Swapping side chains on a minibinder for ribosomal protein bL21

The target, large ribosomal subunit protein bL21 from a Planctomycetota bacterium: MYAVIQDRNRQYKATAGERLTLDRAEHEVGATFEMPVLLVSDGATVKVGAPFVAGAKAVCKVVSHTRGDKITVGKFKRRKHMTNRRKGFRAELTVIEVVSINA

The starting design, an 82-residue minibinder: GAQERREREYLDMQYNLIGLFRQIFREMAAAGNARQIRELYAGFMRFMDYALERAPSARVRRRLRRRIAATTRLVRALLRAQ

This is the structural model for those sequences.
């Protein structure tokens, strides 16, 4: 079973027991919280929300807060058309564990 | 300006969602789940209809339609390989 979950303006594919890395969240390490579900599949069927699947939630626990790898601000040049560079930027991140997907 | 920033942010959000759908389509195909591919595609098109309706400009709609068309081609290729 997996779900696609929504966190702010980003979506993630999630399976119970999996770790995901999100943009820095304000929950404390060890805190449990829920995320809304856009779709869920049990391997046999798929249920797609409109936009959220009613009654479905992903329960998550904060594992740690960390920073991403050092990157140039000009990372948006991934298609080789941008040359602006800035030193020292590291994204603020939160690692969570997907405790359960309740559908 | 502000309009250009809104367009970029909207496209980034929709491209992230489309990317996840494309990943899941490929995973379903690898598992031999053709029926689920067709069901997911119907859901994908509903999300994309909503996204096109909310697009902040004609430029954004054109870019989304191109990415939707590319995803449709991917889905068709995956179904043929089943």
């Amino acid at each position: 079973m997996y779900a696609v979950i929504q966190d702010r303006n980003r979506q993630y594919k999630a399976t119970a027991g999996e770790r995901l890395t999100l943009d820095r969240a304000e929950h404390e390490v060890g805190a449990t919280f829920e995320m809304p579900v856009l779709l869920v599949s049990d391997g046999a069927t798929v249920k797609v929300g409109a936009p959220f699947v009613a009654g479905a939630k992903a329960v998550c626990k904060v594992v740690s807060h960390t920073r991403g790898d050092k990157i140039t601000v000009g990372k948006f040049k991934r298609r080789k058309h941008m040359t602006n560079r800035r030193k020292g930027f590291r994204a603020e991140l939160t690692v969570i564990e997907v405790v359960s997907i309740n559908a | 300006g502000a309009q250009e920033r809104r367009e970029r942010e909207y496209l980034d959000m929709q491209y992230n969602l489309i990317g996840l759908f494309r990943q899941i389509f490929r995973e379903m195909a690898a598992a031999g789940n053709a029926r689920q591919i067709r069901e997911l595609y119907a859901g994908f098109m509903r999300f994309m209809d909503y996204a096109l309706e909310r697009a902040p400009s004609a430029r954004v709609r054109r870019r989304l339609r191109r990415r939707i068309a590319a995803t449709t081609r991917l889905v068709r290729a995956l179904l043929r390989a089943q």

The site spanned several target strands and their adjoining loops. The binder's first helix lay against target Tyr2, Asn9, Gln11, Tyr12, Lys13 and Leu39, while its second helix faced target Leu38 and the stretch from Gly43 to Pro51. Each step tried one swap on the best design so far. All structures and outcomes here were computed by predicting each complex and scoring its interface, and none was measured.

The first step, Leu20Met, came out behind the starting design in the prediction. Leucine at this position in the first helix rested against target Gln11 and Tyr12. Methionine kept both and also reached target Val4, so its greater flexibility may have cost more than the extra reach was worth.

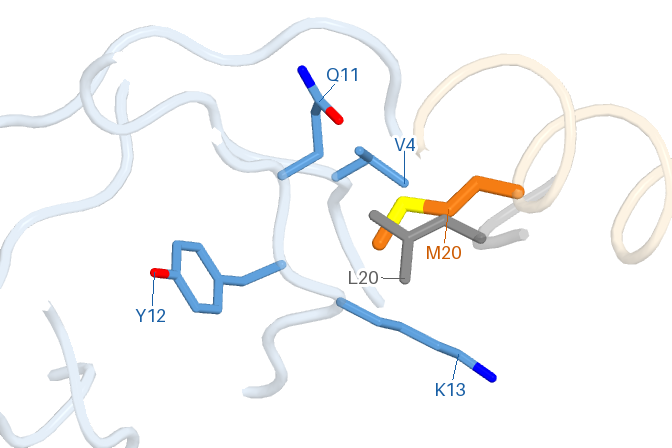
Leu20Met, with the old side chain in gray, the new one in orange, and target Val4, Gln11, Tyr12 and Lys13 in blue. In every panel, a dashed line is a polar contact in that particular model; the text follows the consensus of the predictions, so the two can differ.

Ile24Leu, one turn along the helix, left predicted affinity about level. Both isomers lay against target Tyr2 and Lys13, and binder Leu20 gained a contact with target Val4. Moving the branch point seemed to matter little, and isoleucine stayed.

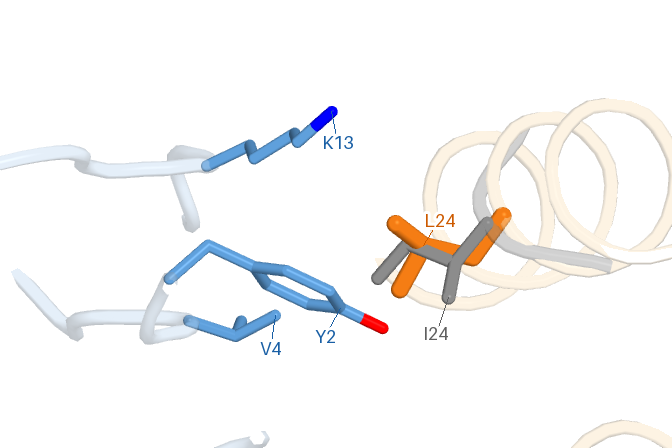
Ile24Leu beside target Tyr2, Val4 and Lys13.

In the second helix, Leu40Tyr was a predicted loss. The leucine had only grazed target Val46 and Val48, whereas tyrosine hydrogen-bonded to target Tyr2 and Ser41 and pressed against Ser41 and Val46. The added contacts did not explain the result, though the ring may have been too bulky here.

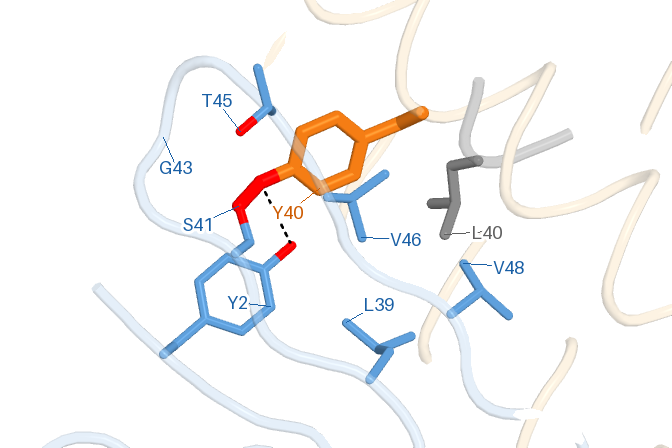
Leu40Tyr among target Tyr2, Ser41, Val46 and Val48.

Gly43Ile was inferior by the score. The binder's glycine had scarcely met target Val48, and isoleucine packed against both Val46 and Val48. Binder Phe47, however, lost touch with target Pro51, which suggested that the new side chain propped the second helix away from the surface.

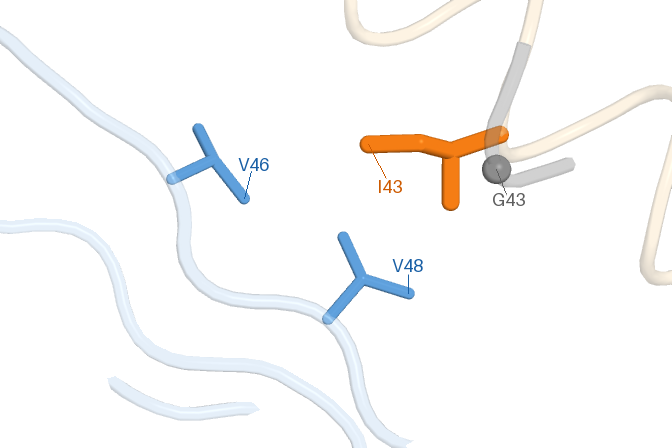
Binder swap Gly43Ile opposite target Val46 and Val48.

With Leu40Ala, predicted affinity rose, and this became the best design so far. Alanine, like leucine, only brushed target Val46 and Val48, but binder Met28, Gln36 and Glu39 now all met Val46. A smaller side chain probably let its neighbours settle closer, which would also fit the loss with tyrosine.

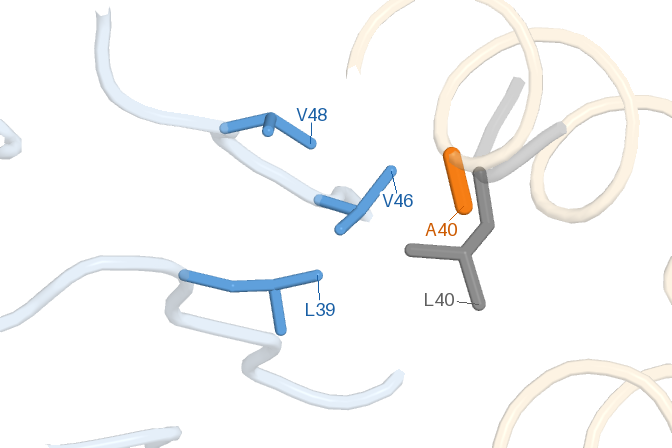
Leu40Ala near target Leu39, Val46 and Val48.

Gln36Leu brought a large predicted gain and was carried forward with Ala40. Glutamine, early in the second helix, had hydrogen-bonded to the backbone of target Gly43 and Ala44 and touched Val46. Leucine gave up those bonds and lay across target Ala44, Thr45 and Val46, while binder Ile24 picked up packing against target Lys13 and Leu39. Covering this largely nonpolar patch was apparently worth more than hydrogen bonds that water could also supply.

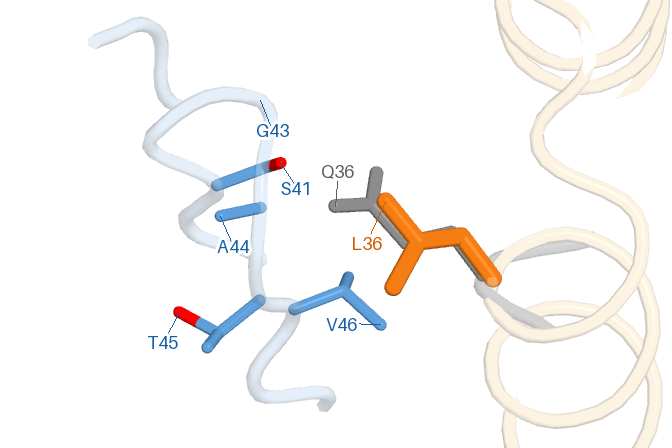
Gln36Leu alongside target Gly43, Ala44, Thr45 and Val46.

Ile24Gln came out far behind this new design in the prediction. Glutamine stayed against target Tyr2 and Lys13 and added a hydrogen bond to Tyr2, but it lost isoleucine's contact with target Leu39. Binder Met28 also parted from target Val46, and binder Leu36 from target Ala44. A polar amide was likely a poor match for this greasy spot.

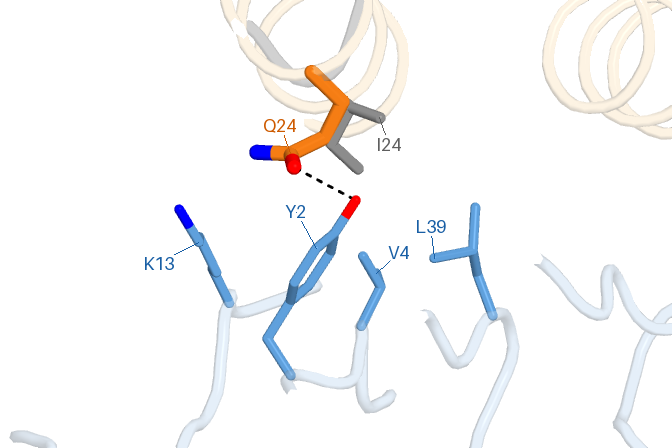
Ile24Gln with target Tyr2, Val4, Lys13 and Leu39.

Predicted affinity fell steeply with Leu20Ser. Leucine had covered target Gln11 and Tyr12, but the serine variant could not be placed reliably on the target, so its contacts were unknown. A small, polar side chain presumably left too little hydrophobic surface to seat the first helix.

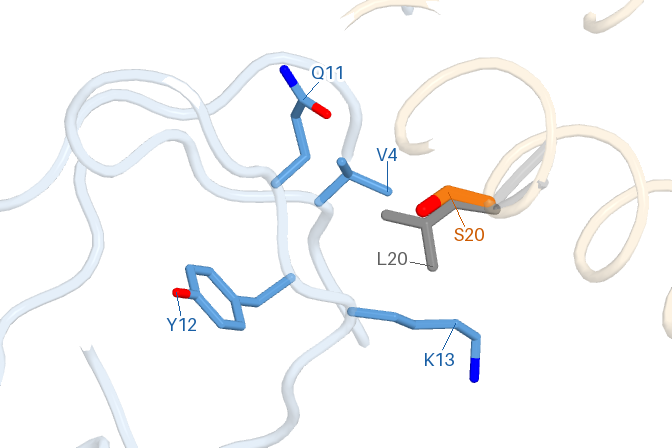
Leu20Ser, overlaid on the earlier design's pose, with target Val4, Gln11, Tyr12 and Lys13.

Gly43Ile, tried again with Leu36 and Ala40 in place, was a large predicted loss. Isoleucine once more replaced a glancing contact with packing against target Val46 and Val48. This time binder Asn16 lost a hydrogen bond to target Gln11, and binder Ile24 lost target Lys13 and Leu39. In both backgrounds, bulk here appeared to disturb the fit elsewhere.

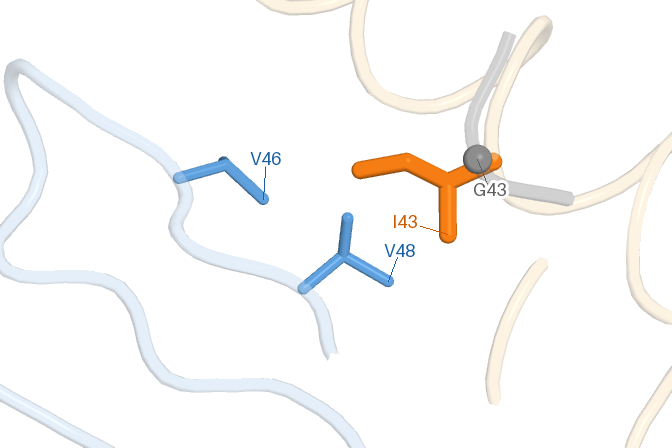
Binder swap Gly43Ile facing target Val46 and Val48.

Arg46Lys made no real difference to the score and was not kept. The arginine, in the second helix, had hydrogen-bonded to the backbone of target Val48, while lysine found no lasting partner. That bond seemed to contribute little.

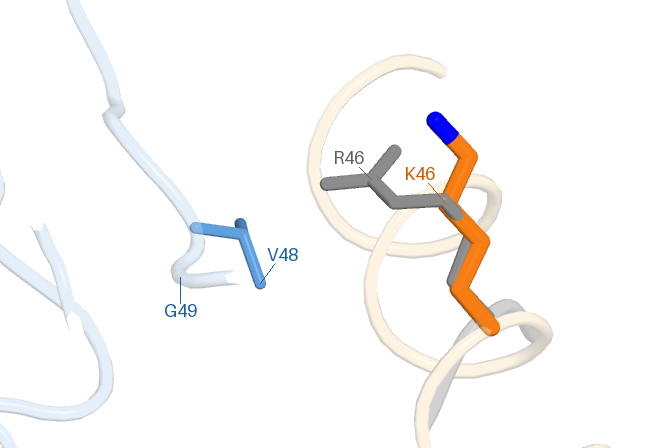
Arg46Lys near target Val48 and Gly49.

The next step, Ile24Met, was expected to hurt binding. Methionine held on to target Leu39 but let go of Tyr2 and Lys13. Together with the leucine and glutamine results, this pointed to a preference for a branched hydrophobic side chain at binder position 24.

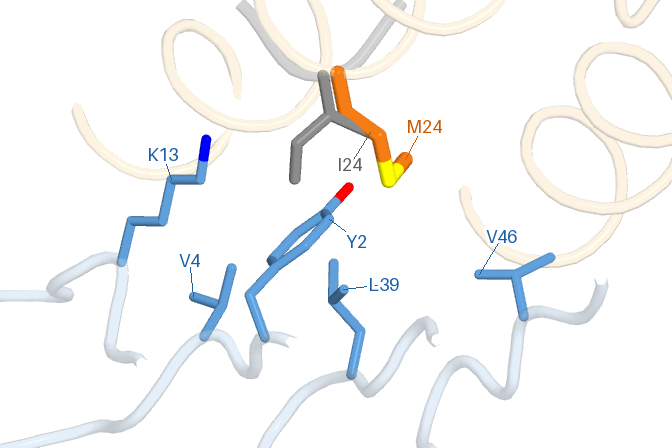
Ile24Met amid target Tyr2, Val4, Lys13, Leu39 and Val46.

Asn16Thr finished roughly even in the prediction, so asparagine remained. From the first helix, asparagine had hydrogen-bonded to both the backbone and the side chain of target Gln11. Threonine simply nestled against that residue, and its compact packing may have made up for the missing bonds.

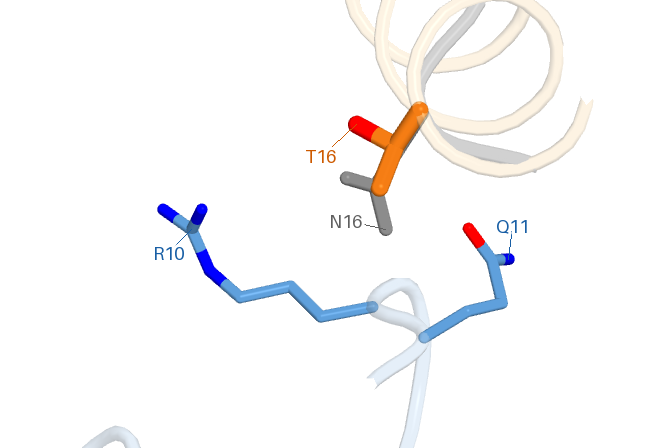
Asn16Thr next to target Arg10 and Gln11.

At the same position, Asn16Tyr lowered predicted affinity. The ring leaned on target Gln11 without asparagine's hydrogen bonds. Binder Leu17 also lost its backbone hydrogen bond to Gln11, and binder Leu20 lost target Tyr12. New contacts from binder Leu17, Phe21 and Leu36 to target Leu38, Val48 and Gly43, respectively, evidently did not compensate.

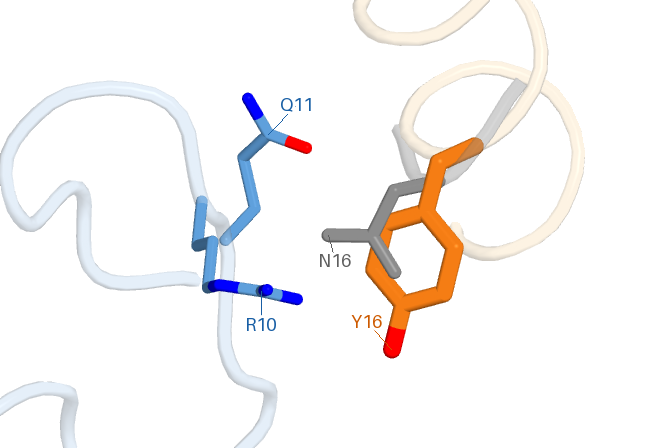
Asn16Tyr with target Arg10 and Gln11.

Asn16His was also inferior by the score. Histidine kept the hydrogen bond to the backbone of target Gln11 and packed against that residue, but dropped the bond to its side chain. Since threonine had managed without either bond, the bulk of a ring was the likelier problem for both histidine and tyrosine.

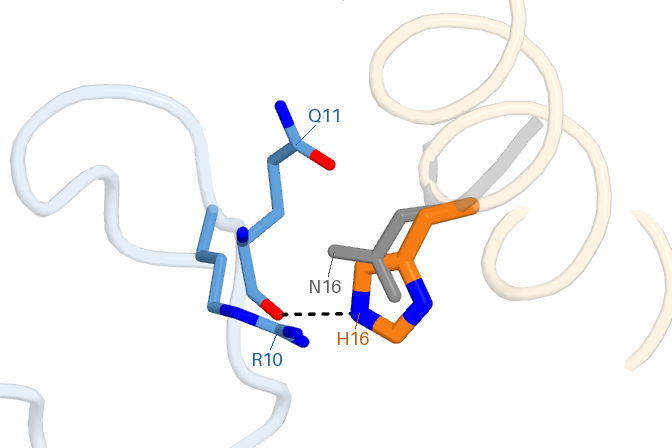
Asn16His beside target Arg10 and Gln11.

Asn33Tyr, in the loop between the binder's first two helices, came out behind in the prediction. Asparagine's hydrogen bond to the backbone of target Gly43 gave way to a ring resting on that glycine. With no side chain, glycine may have offered too little surface to bury a tyrosine.

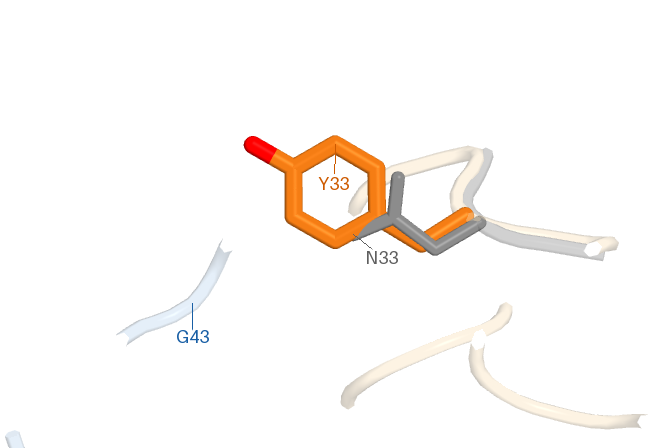
Asn33Tyr near target Gly43.

Phe47Asn was superior by the score and joined the best design so far. Phenylalanine, in the second helix, had sat against target Leu38, Val48 and Pro51. Asparagine instead hydrogen-bonded to the backbone of target Gly49 and Pro51, and binder Leu17, Phe21 and Leu36 gained contacts with target Leu38, Val48 and Gly43, respectively. The small amide plausibly suited the loop's exposed backbone while leaving room for the first helix to cover the hydrophobic residues the ring had vacated.

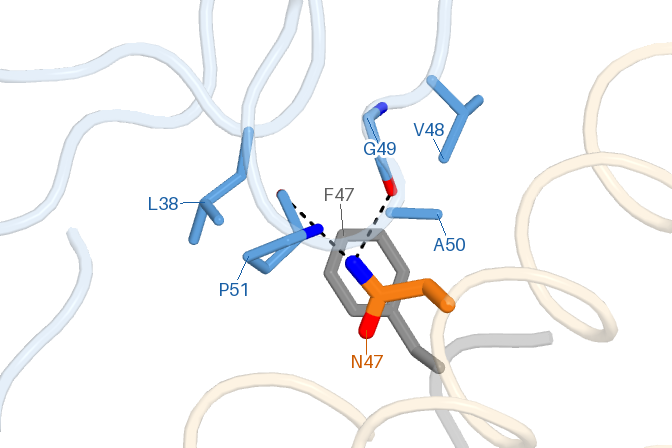
Phe47Asn with target Leu38, Val48, Gly49, Ala50 and Pro51.

Gln23Glu left predicted affinity essentially unchanged and was set aside. Glutamine, in the first helix, only skimmed target Lys13. Glutamate might in principle have paired with that lysine, but it formed no stable contact with the target.

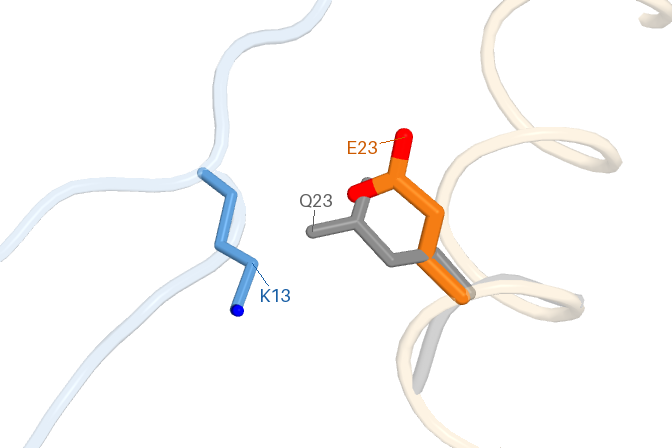
Gln23Glu and target Lys13.

Asn33Val was neutral in the prediction, and asparagine stayed. In this background the loop asparagine hardly reached target Gly43. Valine made no persistent contact, and binder Leu36 lost its own contact with that glycine at no apparent cost.

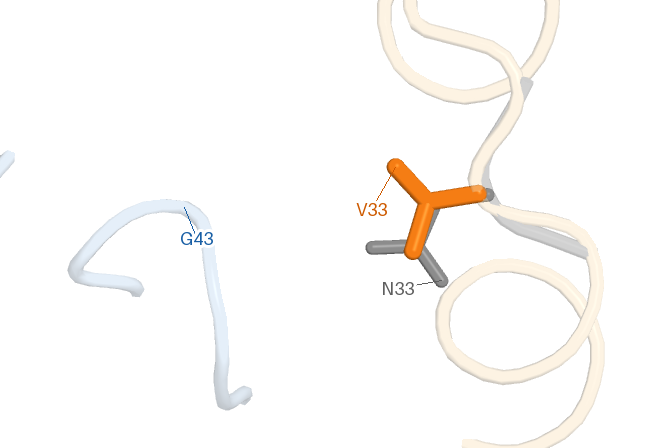
Asn33Val shown with target Gly43.

The best design overall was Gln36Leu/Leu40Ala/Phe47Asn, which came out far ahead of the start in the prediction and had a confidently modelled interface. Its sequence: GAQERREREYLDMQYNLIGLFRQIFREMAAAGNARLIREAYAGFMRNMDYALERAPSARVRRRLRRRIAATTRLVRALLRAQ

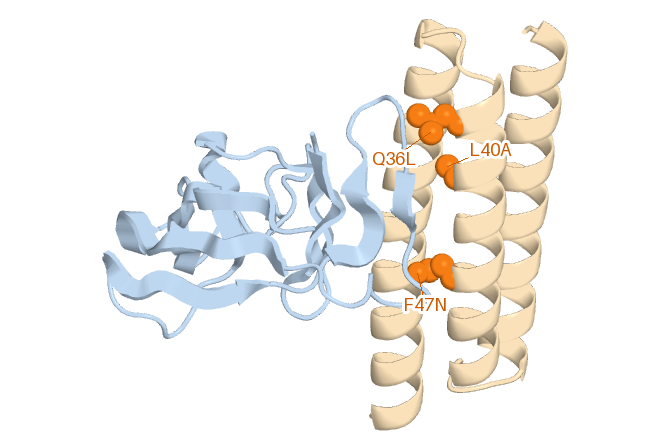
The final complex, with the target in pale blue, the binder in pale orange, and the side chains changed by Gln36Leu/Leu40Ala/Phe47Asn as orange spheres.

On the binder's first helix, the predictions favored branched hydrophobic side chains: leucine at position 20 against target Gln11 and Tyr12, and isoleucine or leucine at 24 against target Tyr2 and Lys13. Position 16 suited a compact residue, asparagine or threonine, beside target Gln11. Packing by binder Met13, Leu17, Phe21 and Met28 and a salt bridge from binder Glu27 to target Lys13 completed that face, though no swap tested them.

On the second helix, the predictions favored leucine at 36 over target Ala44 to Val46, alanine at 40 and glycine at 43 opposite target Val46 and Val48, and asparagine at 47 to bond with the target's loop backbone. They argued against polar side chains or methionine at binder positions 20 and 24, rings at 16 and 33, and bulk at 40 and 43, even where the larger residue made new contacts of its own.